# Nanobody swaps against a Chryseobacterium lipocalin-like protein

The target was a lipocalin-like domain-containing protein from Chryseobacterium, possibly a single domain of it.

Target sequence: MKKLLFTVFTVLSFIGCSNHDDENTQTTSNPVTTQYFHPPTWIQGKWQKDGTSLYKFTNDDFYTIAGSIETSYKSILQQGASLGATSSVPETISETVYEFTIKSGSTNAEYKFKKINSTKIEWVNYPYASTVGAFYLTKQ

Starting nanobody (VHH, 114 residues): QVQLVETGGGLVQPGGSLRLSCTASGFSVDKYPMTWYRQAPGKQRELVAVIQPIGGFKNYTDSVRGRFTISRDNTKNMVYLQMNSLKPEDTAVYYCNVYGGPSWGQGTQVTVSS

In silico complex, binder last:
Amino acid sequence: MKKLLFTVFTVLSFIGCSNHDDENTQTTSNPVTTQYFHPPTWIQGKWQKDGTSLYKFTNDDFYTIAGSIETSYKSILQQGASLGATSSVPETISETVYEFTIKSGSTNAEYKFKKINSTKIEWVNYPYASTVGAFYLTKQ
Amino acid sequence: QVQLVETGGGLVQPGGSLRLSCTASGFSVDKYPMTWYRQAPGKQRELVAVIQPIGGFKNYTDSVRGRFTISRDNTKNMVYLQMNSLKPEDTAVYYCNVYGGPSWGQGTQVTVSS
Repeated sequence: MKKLLFTVFTVLSFIGCSNHDDENTQTTSNPVTTQYFHPPTWIQGKWQKDGTSLYKFTNDDFYTIAGSIETSYKSILQQGASLGATSSVPETISETVYEFTIKSGSTNAEYKFKKINSTKIEWVNYPYASTVGAFYLTKQ
Repeated sequence: QVQLVETGGGLVQPGGSLRLSCTASGFSVDKYPMTWYRQAPGKQRELVAVIQPIGGFKNYTDSVRGRFTISRDNTKNMVYLQMNSLKPEDTAVYYCNVYGGPSWGQGTQVTVSS
């Protein structure tokens, strides 16, 4: 649970916070920074296929990795927000599934991962899965 | 079926320019990170550029930064690599790929020589 997390997550359609910007609560006079990603513990870490790193998850971020380049989606979405873009990351989280959609403007990027074991996950919506079969990643 | 086809390679003199094209079918290029890689004879395939689906953010390996530009045309489902100020070291077969995909096309040869 967390009433705050629920409120923040639904608040790209926010209701409550706009009515209660209470000046007497100095710690809450500024908006709370939006946390877009809430990766479950089982997916946190760096994931590779055949020696090639592809994804990294932290407790609050999702990265794509290409060679030596790591791209933080938290940073991308925060930079967009500072320029006035509206973004959200609806998530489905369970003991075995982490699914999320990065929504920014008219663009949606969907990711679905499934836990296979403590060191192995599946990238379920890998584009070639229907042709070459399931795409598995192993923990680095 | 998912396919990626590279075109636009050729022979060019040092300092010249080429534009490579990647035609994608079977998926939308705006939904996944798209990459260009290159492989020179006897060398490992190396990353050149990446474009993210969100925000159009682009990044490059250091050896091409400032000379190469990756871009995407969502209406044609294509990815491009504009290569300027070409050097003999850029000679390679160039491949586009959907992020992390194990399937590689034939690529397109770029040769930079006098």

The site on the target spanned strands bearing L54, T64, I69 and A109, helical residues Y73 and I76, and a loop carrying Y126 and Y128. Numbering is sequential along each chain and follows no antibody scheme. All structures and binding outcomes were computed, not measured. A script chose the swaps, applying them to the best design so far, the incumbent.

## N59Y

Binder N59, in CDR2, rested against target I69. The bottom line on N59Y was poorer predicted binding. The tyrosine still reached only I69, while binder K31 lost its hydrogen bond to the target N108 backbone. The ring may have shifted the fit without finding a new partner.

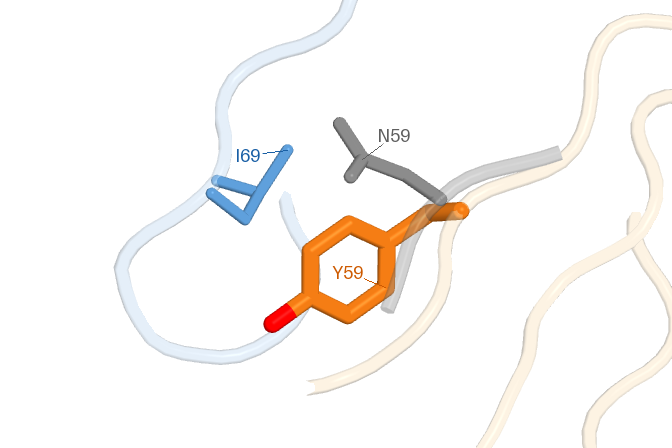
N59Y beside target I69, with the old side chain gray, the new one orange and the target blue. These views use one predicted model apiece and draw its polar contacts as dashes; the discussion ignores those that don't recur across predictions.

## P53E

Binder P53, in CDR2, touched target A109. In the P53E mutant, predicted binding was enhanced, and it became the incumbent. Glutamate kept that contact, and both packed against and hydrogen-bonded to target Y73 and Y111. A carboxylate can accept bonds from tyrosine hydroxyls as proline's ring cannot, which probably explains the gain.

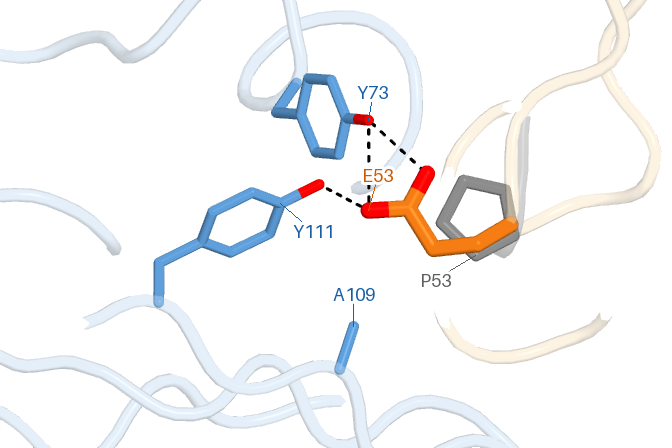
P53E with target Y73, A109 and Y111.

## Y32K/Q52E

Binder Y32, in CDR1, lay against target W123 and P127 and bonded to the N125 backbone. Binder Q52, in CDR2, hydrogen-bonded to target T64 and Y73 and touched T71. Benchmarked against the incumbent, this variant ranked far lower for predicted binding. K32 retained only target P127, whereas E52 kept glutamine's bonds and added one to T71. Lost aromatic packing or a second negative charge beside binder E53 could have been responsible.

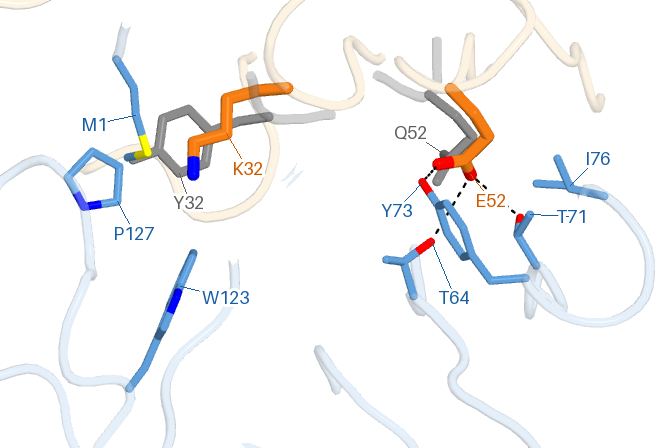
Y32K/Q52E with target T64, T71, Y73, W123 and P127.

## E53W

Binder E53 bridged target Y73 and Y111 with hydrogen bonds. The verdict on E53W was much poorer modelled binding. Tryptophan spread across target Y73, I102, T107, N108 and A109 but bonded to neither tyrosine, and binder Q52 lost its bond to target T64. Broader packing apparently could not replace those polar links.

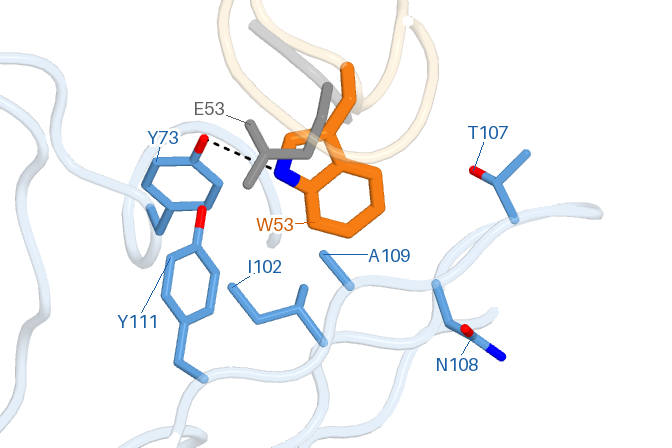
E53W among target Y73, I102, T107, A109 and Y111.

## E53Y

The same bridging glutamate was swapped for tyrosine. This mutant's predicted binding was sharply diminished. Y53 bonded to target Y111 but left Y73, and binder Y32 lost its hold on target W123 and N125. A bulky ring with one hydroxyl seemed a poor substitute for the carboxylate.

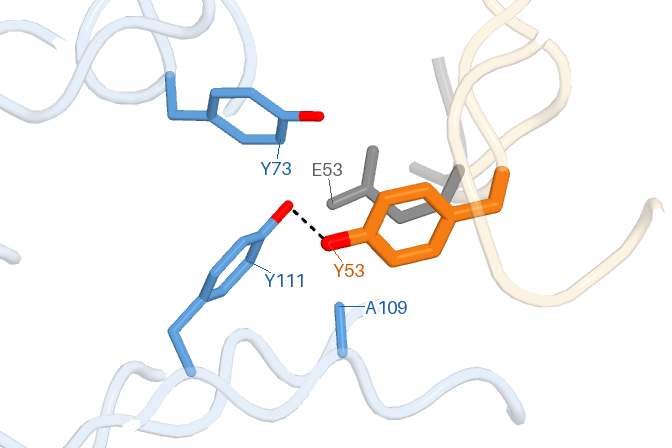
E53Y with target Y73, A109 and Y111.

## Q52T/E53M

Between them, binder Q52 and E53 hydrogen-bonded to target T64, Y73 and Y111. Against the incumbent, Q52T/E53M ranked far lower for computed binding. Both new residues touched target Y73, and methionine also met A109 and Y111, but neither formed hydrogen bonds. Losing that network was the likely cost, though each swap's share is unknown.

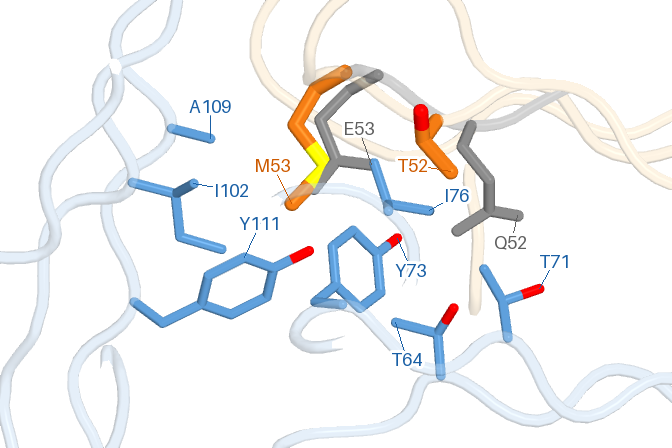
Q52T/E53M with target T64, T71, Y73, A109 and Y111.

## Y99F

Binder Y99, in CDR3, sat among target L54, Y55, T64 and I65, bonding to the L54 and I65 backbone. The bottom line on Y99F was improved predicted binding, and the swap was carried forward. Phenylalanine gave up the bonds, kept the packing and reached target W123, while binder P102 met target V132. This largely hydrophobic pocket may not have repaid the cost of stripping water from a hydroxyl.

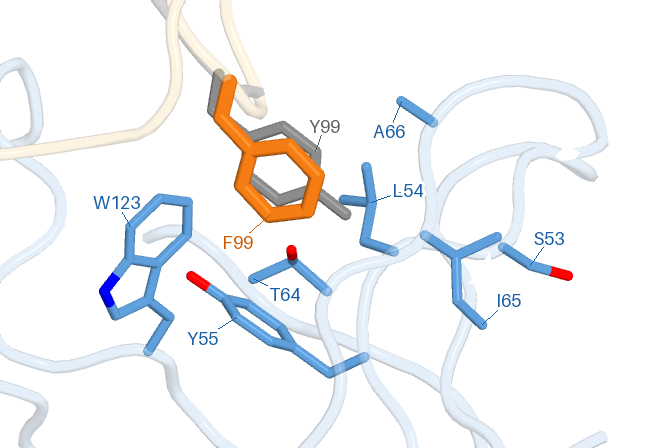
Y99F among target L54, Y55, T64, I65 and W123.

## I54H/N59S

In CDR2, binder I54 nestled against target Y73, I76, I102 and T107, and binder N59 against target I69. The double mutant's predicted binding was greatly diminished. Histidine traded target Y73 and T107 for L77 and S104, while serine stayed on I69. A polar ring may have suited this greasy patch less than isoleucine, but serine could also have contributed.

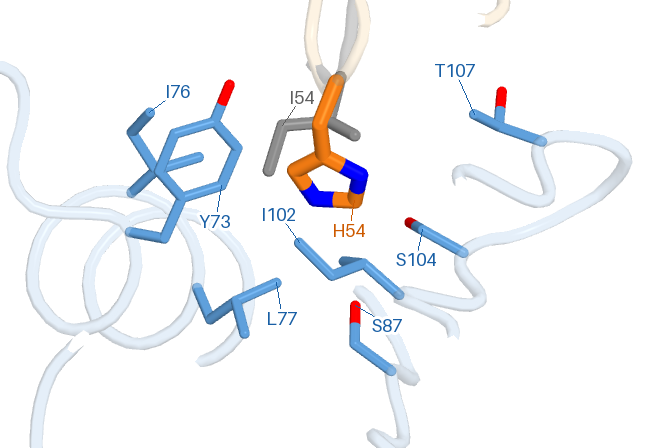
I54H with target Y73, I76, L77, I102, S104 and T107.

## G26K/K31V/E53Y/I54Q

In CDR1, binder G26 had no lasting contact and K31 grazed target N108. Binder E53 and I54 held the patch around target Y73. Compared with the incumbent, the variant ranked far lower for predicted binding. It could not be placed reliably on the target, so contacts offer no explanation, although E53Y had already fared badly alone.

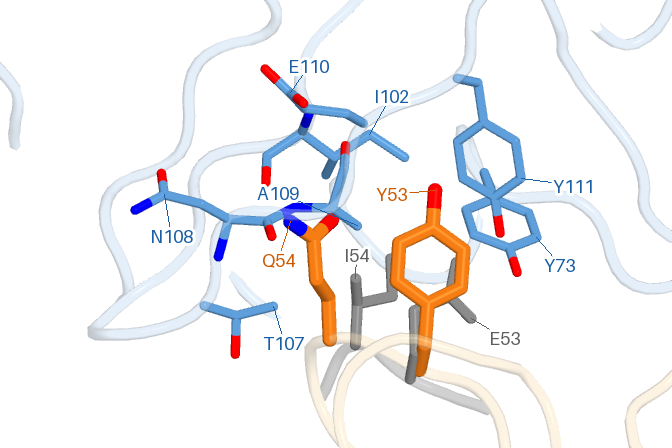
E53Y/I54Q laid onto the earlier design's pose, near target Y73, I102, T107 and Y111.

## F27S

Binder F27, in CDR1, only brushed target P127. On balance, F27S left predicted binding about the same, and the swap was not kept. Serine touched and hydrogen-bonded to target Y128, a bond perhaps worth little more than those both groups could make with water.

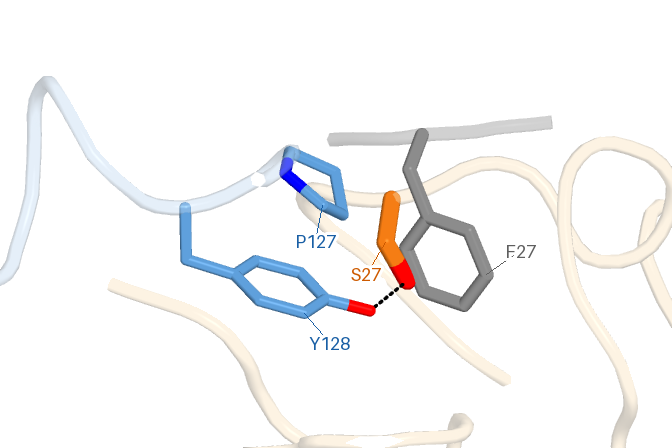
F27S beside target P127 and Y128.

## Y32Q/G101Y

Binder Y32 contacted target W123, P127 and the N125 backbone, while binder G101, in CDR3, skimmed target Y126. This mutant showed enhanced modelled binding and became the incumbent. Q32 kept the packing without the backbone bond, and Y101 settled against target Y128. The new aromatic contact plausibly helped, but neither swap was tried alone.

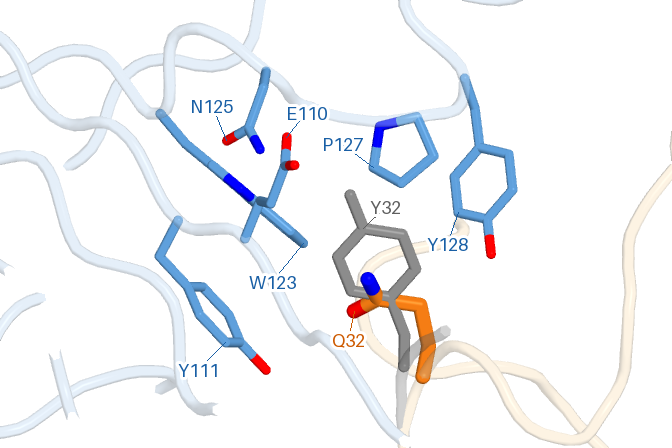
Y32Q with target W123, N125, P127 and Y128.

## K58V/N59L

Binder K58, in CDR2, had no consistent partner, and neighbouring N59 leaned on target I69. Benchmarked against the incumbent, K58V/N59L ranked far lower for predicted binding. No dependable arrangement of the complex emerged, leaving the drop unexplained.

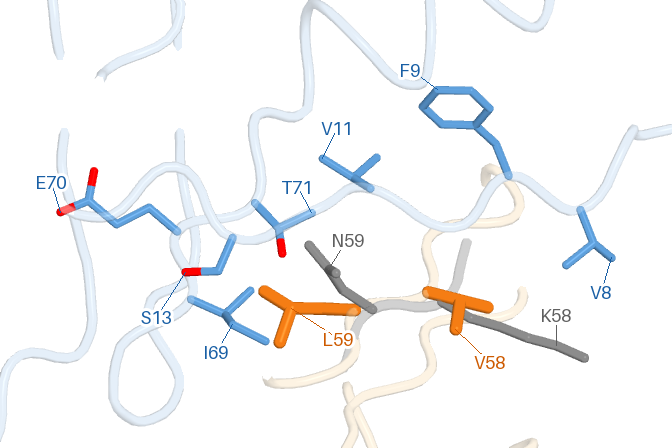
K58V/N59L laid onto the earlier design's pose, near target I69, E70 and T71.

## E53K/N59D

Binder E53 still bonded to target Y73 and Y111, and binder N59 still met target I69. The upshot of E53K/N59D was much poorer predicted binding. Lysine touched only target A109, while aspartate remained on I69. Losing the tyrosine bridge was a likely cause, though the new charge at binder position 59 may have mattered too.

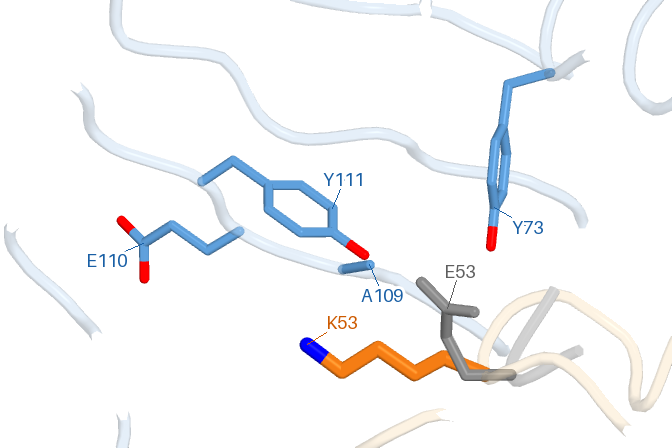
E53K with target Y73, A109, E110 and Y111.

## P33I/G55F/G56D/F57A

Binder P33, in CDR1, grazed target T64 and Y73. In CDR2, G55 and G56 had no stable contacts, while F57 lay against target F9, T71 and I76. In this mutant, predicted binding was enhanced, and all four swaps were carried forward.

Binder F55 now covered target I76, L77, G80, A85 and S104. Binder I33 met target T64, A57 kept only target I76, and D56 found no partner. Burying a ring against the helix looks like a plausible source of the gain, perhaps with alanine making room, but no variant isolated it.

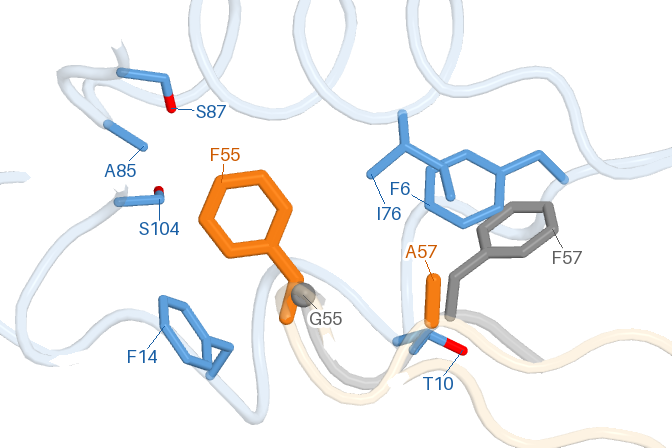
G55F/F57A with target I76, A85, S87 and S104.

## A57M/K58E

Binder A57 touched target I76, and binder K58 remained unengaged. The variant ranked about level with the incumbent for computed binding and was set aside. Methionine added target T7, and glutamate brushed target F6, T7 and V8. These contacts near the target's N-terminus seemed to offer little.

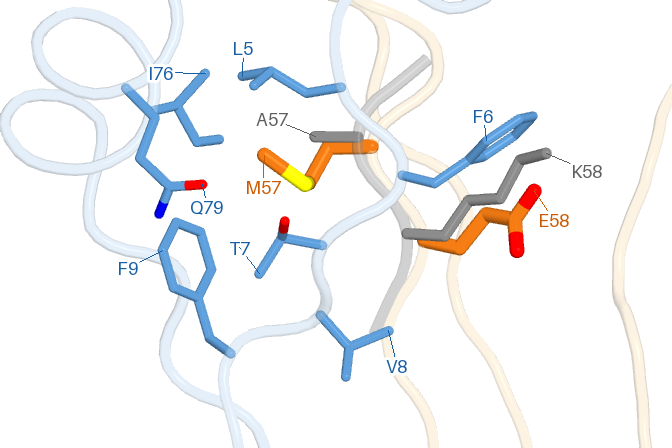
A57M/K58E with target F6, T7, V8 and I76.

## I33R/Q52P/E53N/Y101L

Binder I33 and Y101 rested on target T64 and Y128 respectively, while binder Q52 and E53 supplied bonds to target T64, Y73 and Y111. The bottom line was far poorer predicted binding. R33 bonded to target T64, N53 to both Y73 and Y111, and L101 stayed on target Y128. However, P52 lost glutamine's bonds, and binder framework residue Y37 lost its bond to the target G67 backbone. Bridging the tyrosines was evidently not enough, though no single swap can be blamed.

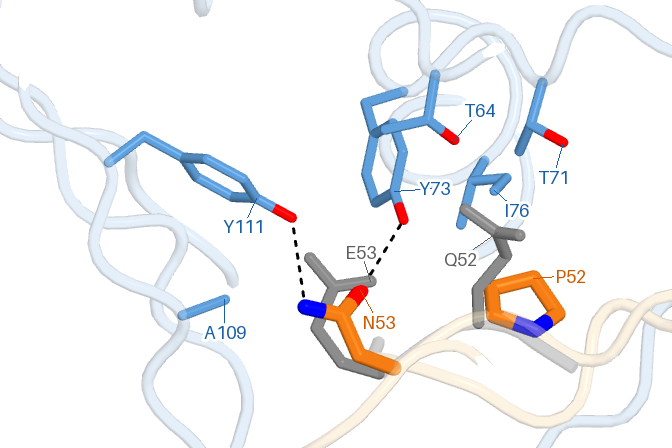
Q52P/E53N with target T64, T71, Y73, I76 and Y111.

## A57V

Binder A57, resting on target I76, was enlarged to valine. The mutant's predicted binding was roughly preserved, and the incumbent stayed. Valine met the same partner, while binder F55 lost target L77 and G80, suggesting that the extra bulk rearranged the packing without improving it.

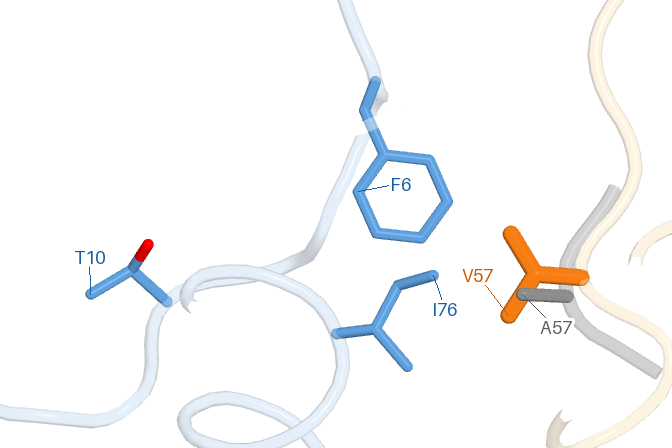
A57V with target F6, T10 and I76.

## F27K/I33P/N59T/G100R

Binder F27, I33 and N59 lay against target Y128, T64 and I69 respectively, and the backbone of G100, in CDR3, bonded to target Y126. Against the incumbent, this variant ranked lower for predicted binding. K27 bonded to target P127 and Y128, T59 stayed on target I69, and P33 only grazed target Y73. R100 reached target L54, I65 and W123, while binder F99 lost target L54. Arginine may have crowded the phenylalanine's pocket, but its effect cannot be separated from the others.

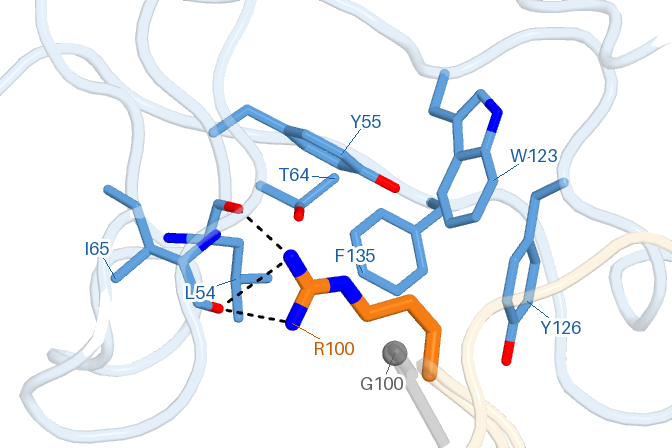
G100R with target L54, I65, W123 and Y126.

## The final design

The best design carried Y32Q/P33I/P53E/G55F/G56D/F57A/Y99F/G101Y. It ranked far above the starting nanobody for predicted binding, with a confidently modelled interface.

Final sequence: QVQLVETGGGLVQPGGSLRLSCTASGFSVDKQIMTWYRQAPGKQRELVAVIQEIFDAKNYTDSVRGRFTISRDNTKNMVYLQMNSLKPEDTAVYYCNVFGYPSWGQGTQVTVSS

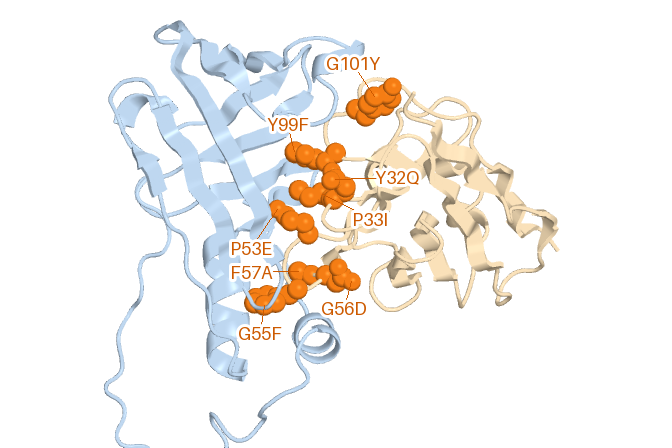
The final complex, with the target pale blue, the binder pale orange and side chains that differ from the start as orange spheres.

## What this target wants from a binder

The predictions favored a polar centre flanked by hydrophobic packing. At the centre, binder Q52 and E53 hydrogen-bonded to target T64, Y73 and Y111. Glutamate at 53 was supported by a single swap, as was phenylalanine at 99, in the pocket formed by target L54, Y55, T64 and W123.

The favored design also placed binder I54 and F55 against the helical patch around target I76, binder I33 on target T64, and binder Y101 on target Y128. These positions appeared to suit nonpolar or aromatic side chains, although the evidence came from combined swaps. Binder position 57 tolerated alanine, valine or methionine, and 27 tolerated serine.

The predictions argued against aromatic residues at binder position 53 and, less directly, against methionine, lysine or asparagine there. Every variant replacing binder Q52, I54 or N59 also ranked lower, though among those only N59Y was tested alone. They also cautioned against adding hydrogen bonds for their own sake: bonds to the target's Y73 and Y111 accompanied a gain, whereas binder position 99 did better without its hydroxyl.